# Tuning a minibinder against 2-oxoglutarate dehydrogenase E1

The surface this binder covers is a patch of loops and strands on 2-oxoglutarate dehydrogenase E1 from Bacillales. It mixes hydrophobic side chains, accessible backbone and positive charges. All structures and outcomes here are computed predictions, not laboratory measurements.

Target sequence, possibly a single domain: MKVLSIMQPWAMLIVLGVKQFETRSWSTKHRGQLAIHSSKKIDKFACRQEPICSLLAKHGYTAKNLPIGVILATSHLSDCIKVILDTGASARLDDGRLVTGIEYYFGNFSEGRLAWEIQHIKKLDKYIPAKGQLGLWNHTIAASCGTSVRALNESL

Starting binder, 93 residues: NERKRMVEAMRRLKELAKKYVKELGIKELDSQLGAFMEMEEMMLNRDFGAKNPLAKRVKEETRKLVERVQNDPSKTFDDFLREFMEMVKRVAQ

This is the structural model for those sequences.
């Protein structure tokens, strides 16, 4: 399964369903299943800002307890859409959509970046420890085909 | 001065990305290019600043090059790295 590593709190905001676009300076031809991985990095400044602080607290999260270094959820990558205009308060995507409000606040929608549209979030019952990689990387998310694969990942 | 710094920083990026891809056994071109773009953004923001005009130009031209390489089945990551350095030298002249 393809995996994208995302810094906290942005990874959790996606998993909670309040952030639907992850922006990157690059695109992919991949569509379909996408696992959401929280990197070991936390944007502590963002965690203290409203409405992020209150949204996280509503679900029992702070900068201190946000899960890191784990696969949090599976999802569906439906599109990667170029940002063609950024006004500083809103952004227009190449497919005609306008990004405003909280979604705009939760991302970097600078012109030329790609908005990765993430849908159908399914939070895992148990988070899977995994060492993050740059870009779009592969991980075997097996239910229980063998304990050796899961045990190896947990020891890394 | 800044132009020379850019060329040297991007030469370093090229070597680091080549090493990273090889050591992790990343074989898919999209995955190789994605890792490269993330490394480029981190290095440019750290060393030049997110709003630096030359860094912005290099990021934009890199994005265009990535798109061309992804749409050309004959291109490899090594081809991309070579063309990247040619582009950086042209942009930073």
């Amino acid at each position: 399964m393809k995996v994208l590593s995302i810094m906290q709190p942005w990874a959790m905001l996606i998993v909670l369903g309040v952030k639907q676009f992850e922006t990157r300076s690059w695109s992919t031809k991949h569509r379909g299943q996408l696992a959401i991985h929280s990197s070991k990095k936390i944007d502590k400044f963002a965690c203290r800002q409203e409405p992020i602080c209150s949204l996280l607290a509503k679900h029992g999260y702070t900068a201190k307890n946000l899960p890191i270094g784990v696969i949090l959820a599976t999802s569906h990558l439906s599109d990667c859409i170029k940002v063609i205009l950024d006004t500083g308060a809103s952004a227009r995507l190449d497919d005609g959509r306008l990004v405003t409000g909280i979604e705009y606040y939760f991302g970097n929608f600078s012109e030329g970046r790609l908005a990765w549209e993430i849908q159908h979030i399914k939070k895992l019952d148990k988070y899977i420890p995994a060492k993050g990689q740059l870009g779009l990387w592969n991980h075997t998310i097996a239910a229980s085909c063998g304990t050796s694969v899961r045990a190896l990942n947990e020891s890394l | 001065n800044e132009r020379k710094r850019m060329v040297e920083a991007m030469r370093r990026l090229k070597e680091l990305a080549k090493k990273y891809v090889k050591e992790l056994g990343i074989k898919e071109l999209d995955s190789q290019l994605g890792a490269f773009m993330e490394m480029e953004e981190m290095m440019l923001n750290r060393d030049f600043g997110a709003k630096n005009p030359l860094a912005k130009r290099v990021k934009e031209e890199t994005r265009k090059l990535v798109e061309r390489v992804q749409n050309d089945p004959s291109k490899t990551f090594d081809d991309f790295l070579r063309e990247f350095m040619e582009m950086v030298k042209r942009v930073a002249q």

The binder's second helix lies across the target's W26 and L134, with its first and third helices contributing on either side. Each trial changes the best design so far and is compared with it.

## Trial 1

The changes are S to W at position 31, A to Q at 35 and R to Q at 63. The old residues touch the target's L136 backbone, L134 and G112, respectively. Gain, loss or no change?

Prediction: A large loss. The model cannot place the binder reliably. Bulky replacements may crowd the target's loop, though no single change can be blamed.

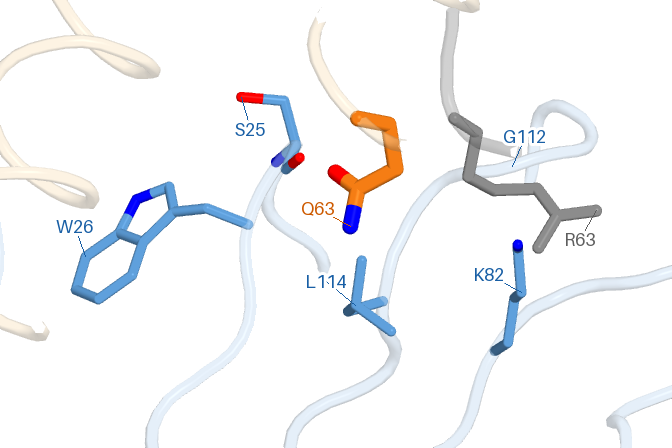
R to Q at binder position 63 near the target's K82 and G112, with the old side chain gray, the new one orange and target residues blue. Only one of the repeated predictions is pictured each time, with dashes for its possible hydrogen bonds; the text counts only contacts that most of the models share.

## Trial 2

Next come D to S at position 30, S to D at 31 and E to L at 38. The first two hydrogen-bond to target backbone, while E38 forms a salt bridge with the target's R24 and touches its W26, L134 and G135. Would binding be worse or better?

Prediction: Much worse. No dependable binding mode emerges. Leucine cannot pair with an arginine, which may be part of the cost.

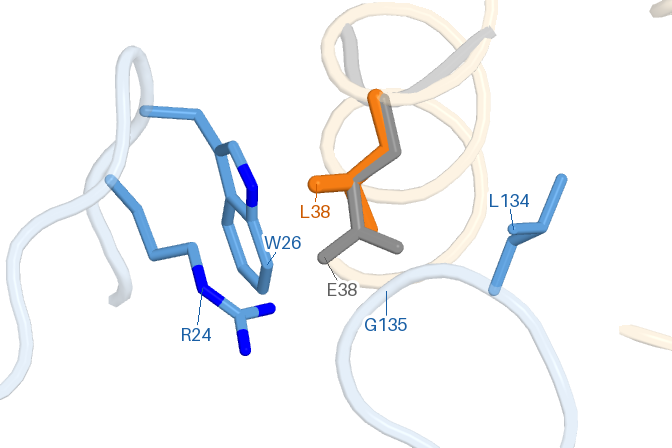
E to L at binder position 38, overlaid on the earlier pose beside the target's R24 and W26.

## Trial 3

L to Y at position 24 replaces a first-helix leucine resting against the target's Q133. What is the consequence for binding?

Prediction: Improvement. Tyrosine keeps that contact, and its broad ring probably covers the glutamine better. Y24 is carried forward.

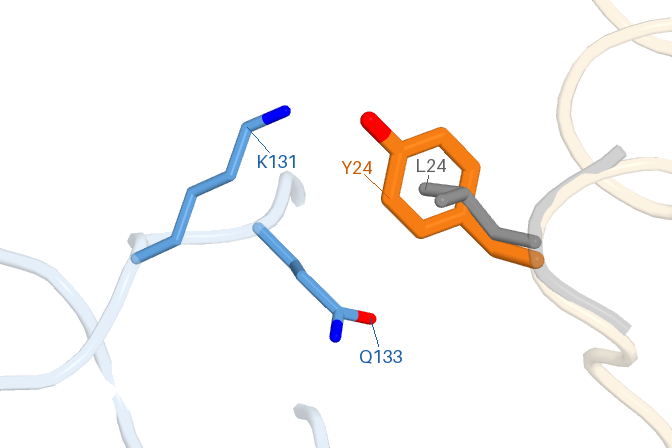
L to Y at binder position 24, with the target's K131 and Q133.

## Trial 4

This trial makes E to D at position 38, R to F at 63 and E to K at 67. E38 pairs with the target's R24, R63 bonds to its G112 backbone, and E67 pairs with its K82. Gain, loss or no change?

Prediction: A large loss. The binder's placement becomes uncertain. Aspartate keeps its charge, so suspicion falls on the third helix, where phenylalanine cannot make arginine's hydrogen bond and the new lysine may repel the target's.

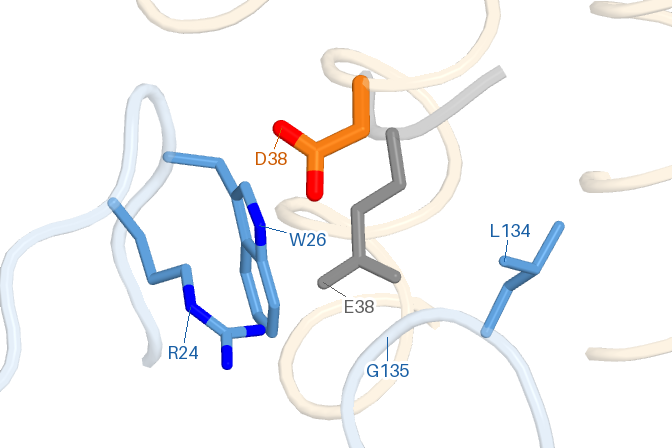
E to D at binder position 38, overlaid on the earlier pose beside the target's R24 and W26.

## Trial 5

Here we have Y to M at position 24, E to G at 38 and E to S at 41. The tyrosine leans on the target's Q133, and the glutamates pair with its R24 and R113. Would this weaken binding or strengthen it?

Prediction: Weaken it greatly. No trustworthy complex results. Leaving both arginines without their acidic partners is a plausible cause.

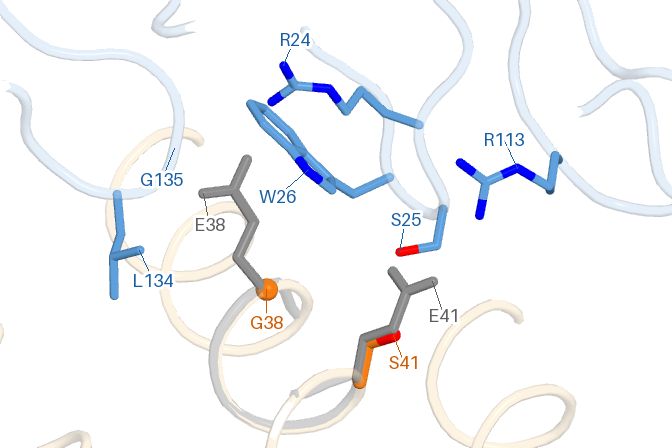
E to G at binder position 38 and E to S at 41, overlaid on the earlier pose near the target's R24 and R113.

## Trial 6

D to E at position 30 lengthens an acid that hydrogen-bonds to the target's T28 and K29 backbone. What is the effect on binding?

Prediction: Essentially none. E30 keeps those bonds and also presses against the threonine. Gains and losses elsewhere may cancel, and the change is not kept.

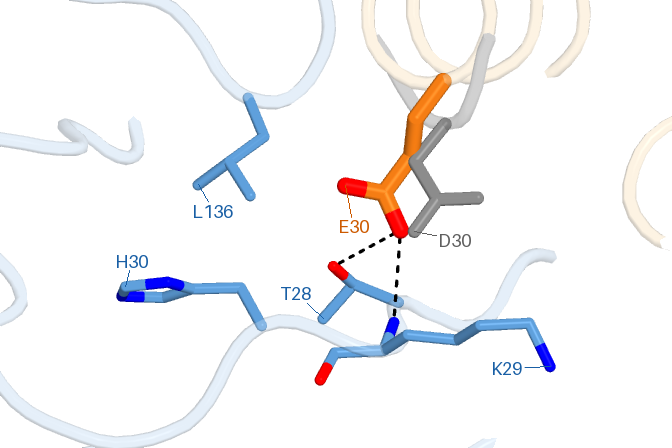
D to E at binder position 30, with the target's T28 and K29.

## Trial 7

D to E at position 30 now joins E to D at 38 and K to M at 59. D30 bonds to the target's T28 and K29, E38 pairs with its R24, and K59 has no lasting contact. Gain, loss or no change?

Prediction: Gain. D38 keeps the salt bridge and adds a hydrogen bond to the target's W26, while M59 grazes its S25. Since E30 alone is neutral, the benefit probably involves the shorter acid, the methionine or both. All three changes stay.

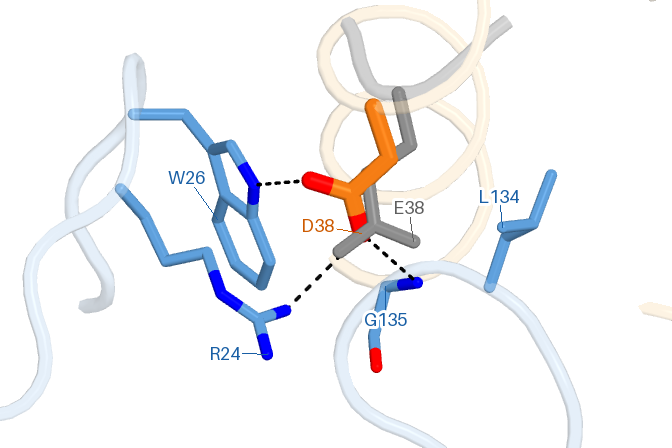
E to D at binder position 38, with the target's R24, W26, L134 and G135.

## Trial 8

The changes are Y to S at position 20, E to D at 28 and E to L at 41. Y20 lies against the target's L134 and bonds to its backbone, E28 reaches its K2 and N138, and E41 pairs with its R113. Worse or better?

Prediction: Far worse. The model finds no convincing fit. Losing the tyrosine's ring or the charge at 41 could each explain it.

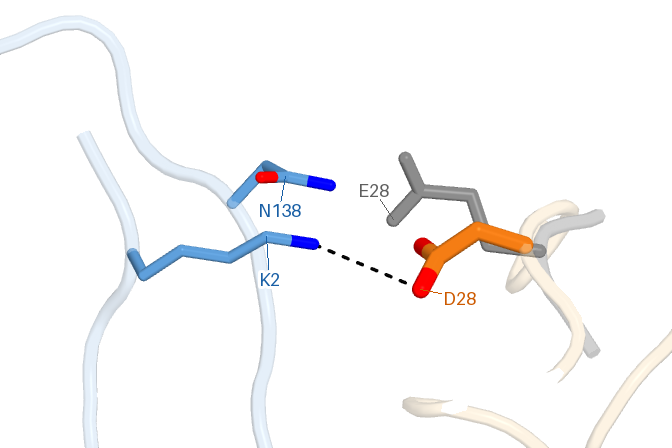
E to D at binder position 28, with the target's K2 and N138.

## Trial 9

This variant carries D to E at position 38, M to P at 39 and M to R at 59. D38 pairs with the target's R24, M39 contacts its L134, and M59 skims its S25. What happens to binding?

Prediction: A steep decline. The complex is no longer modelled with confidence. Earlier designs accommodate E38, so the helix-breaking proline is a likelier culprit, though R59 may contribute.

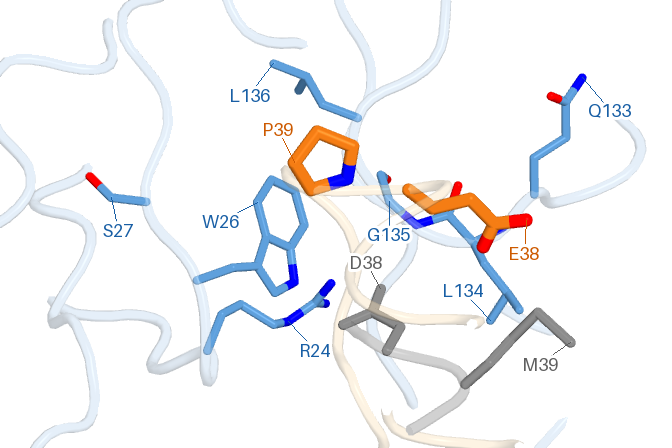
D to E at binder position 38 and M to P at 39, overlaid on the earlier pose near the target's R24 and L134.

## Trial 10

D to P at position 38 replaces the acid nestled among the target's R24, W26, L134 and G135. Gain, loss or no change?

Prediction: A large loss. This change alone leaves the binding mode unresolved. Proline removes the charge and probably distorts the helix, and the trial cannot separate those effects.

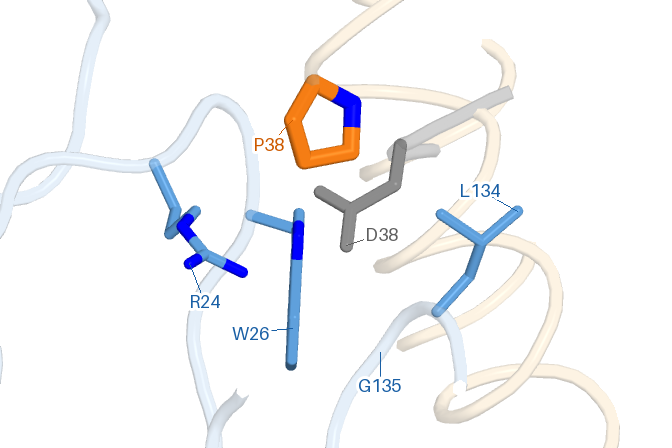
D to P at binder position 38, overlaid on the earlier pose beside the target's R24 and W26.

## Trial 11

Next are E to Q at position 40, V to F at 69 and N to E at 71. Only N71 touches the target consistently, hydrogen-bonding to its K29. Would the binder be worse or better?

Prediction: Better. E71 forms a salt bridge with that lysine, and the binder's M59 and Q70 engage the target's S25 and S27. The charge pair is an appealing explanation, but Q40 and F69, still without steady target contacts, could help indirectly. All three are kept.

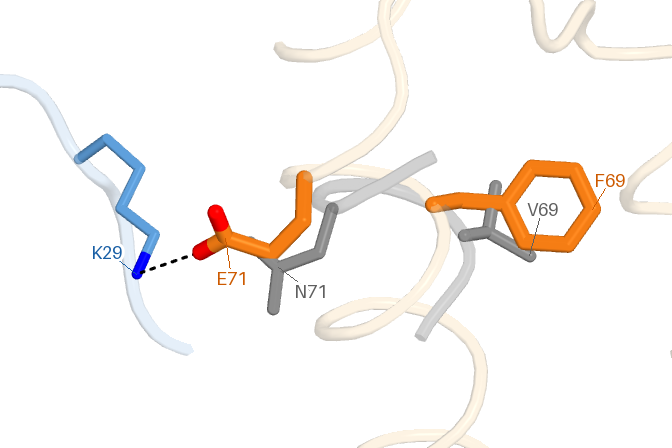
N to E at binder position 71 and V to F at 69, with the target's K29.

## Trial 12

The changes are I to L at position 26, A to E at 35 and E to M at 60. I26 brushes the target's Q133, A35 sits against its L134, and E60 has no regular partner. What is the binding consequence?

Prediction: A sharp decline. No reliable arrangement appears. A long, charged side chain may fit poorly against the leucine, although the other changes cannot be cleared.

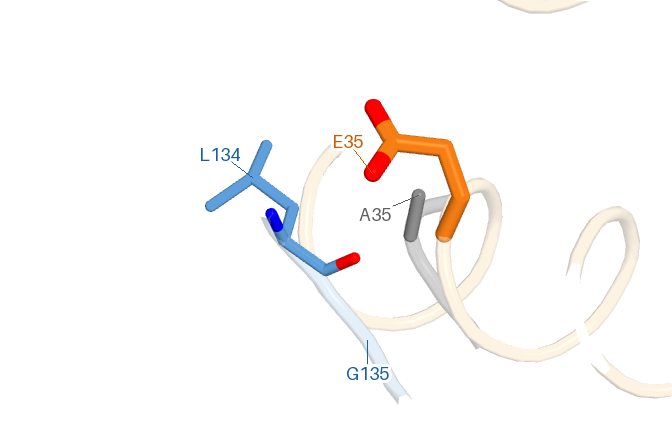
A to E at binder position 35, with the target's L134 and G135.

## Trial 13

G to Q at position 34 adds a side chain where the second helix lightly touches the target's W26 and G135. Gain, loss or no change?

Prediction: A large loss. Q34 contacts the target's W26 and bonds to its L136 backbone. However, the binder's S31 loses its own bond to that backbone, and its E28 lets go of the target's K2 and N138. Glycine probably leaves room for the helix to sit close.

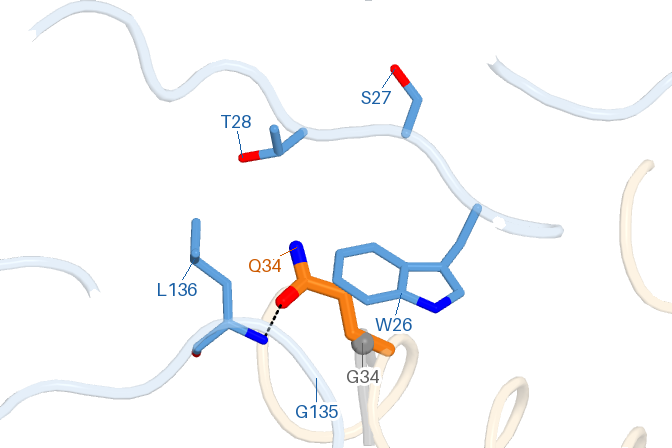
G to Q at binder position 34, with the target's W26, G135 and L136.

## Trial 14

This trial makes E to R at position 41, R to M at 63 and E to L at 71. The glutamates pair with the target's R113 and K29, and R63 bonds to its G112 backbone. Would binding get worse or better?

Prediction: Much worse. The model cannot settle on a placement. Both acids are gone and R41 would face another arginine, so charge mismatch is a likely contributor.

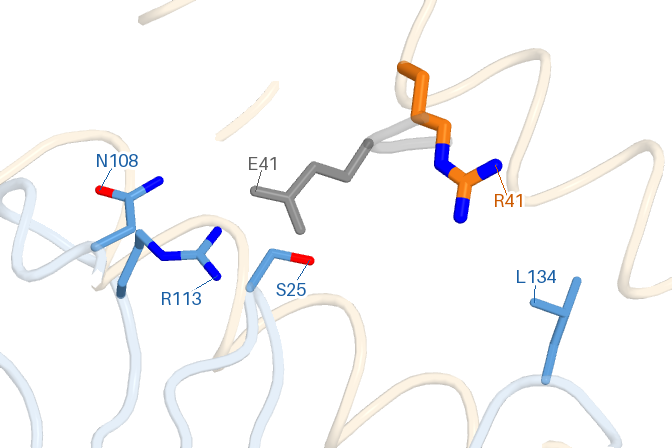
E to R at binder position 41, overlaid on the earlier pose near the target's R113.

## Trial 15

Here the changes are Y to L at position 24, A to V at 35 and E to L at 60. Y24 now covers the target's K131 and Q133, A35 meets its L134, and E60 makes no steady contact. What is the effect on binding?

Prediction: A large decline. V35 still meets the target's L134 and L60 finds no partner, while L24 reaches only the target's Q133. Losing the ring probably hurts, consistent with trial 3, but may not explain the whole drop.

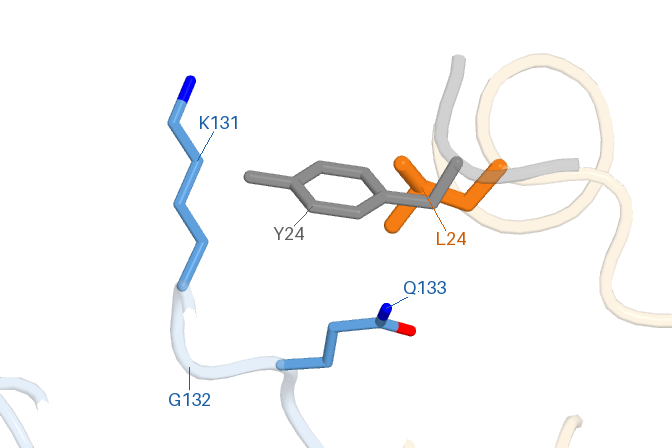
Y to L at binder position 24, with the target's K131 and Q133.

## Trial 16

The changes are K to E at position 14, E to D at 28 and A to V at 35. K14 has no stable target contact, E28 reaches the target's K2 and N138, and A35 touches its L134. Gain, loss or no change?

Prediction: No real change, and none of these is kept. V35 holds its contact, while D28 loses the salt bridge and only skims the target's N138. Both seem tolerable, pointing to the other changes in trials 8 and 15.

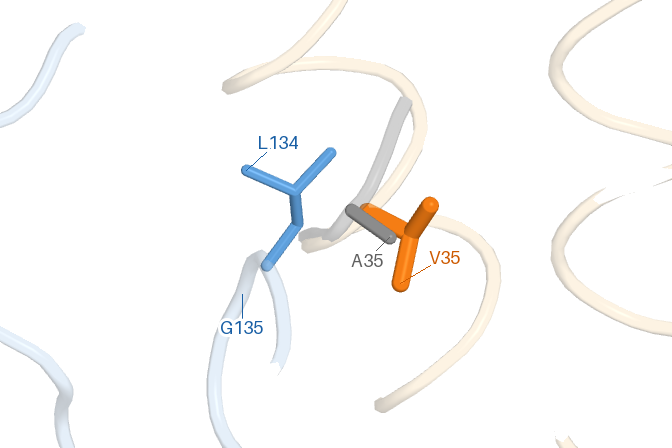
A to V at binder position 35, with the target's L134 and G135.

## What this target wants

The best design overall comes from trial 11 and also carries the changes from trials 3 and 7. It is predicted to bind far better than the start, with a confidently modelled interface.

Final sequence: NERKRMVEAMRRLKELAKKYVKEYGIKELESQLGAFMDMQEMMLNRDFGAKNPLAKRVMEETRKLVERFQEDPSKTFDDFLREFMEMVKRVAQ

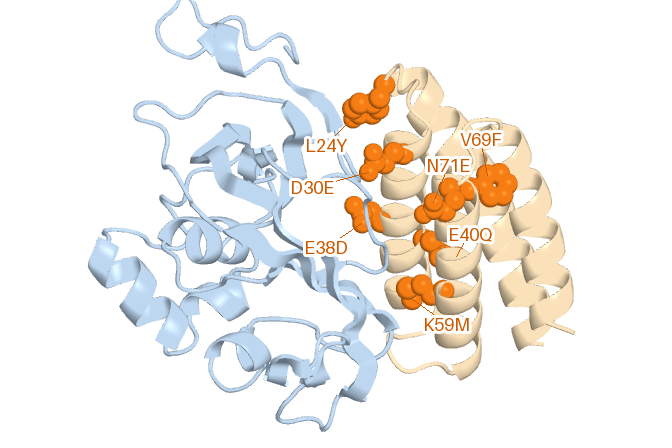
The final complex, with the target pale blue, the binder pale orange and side chains that differ from the start as orange spheres.

The predictions favor acids facing the target's positive charges: binder D38 against R24, E41 against R113 and E71 against K29. Position 38 appears central, since it also engages the target's W26, L134 and G135. Either acid seems to serve at 28 and 30.

They also favor hydrophobic cover for the target's L134, supplied by binder Y20, M39 and a small alanine or valine at 35. Tyrosine beats leucine at 24, beside the target's Q133. The binder's S31 and R63 bond to target backbone and look worth keeping, though neither is changed alone.

The modelled outcomes argue against a bulky side chain at 34, proline in the second helix, and removing or reversing the charges that meet the target's arginines.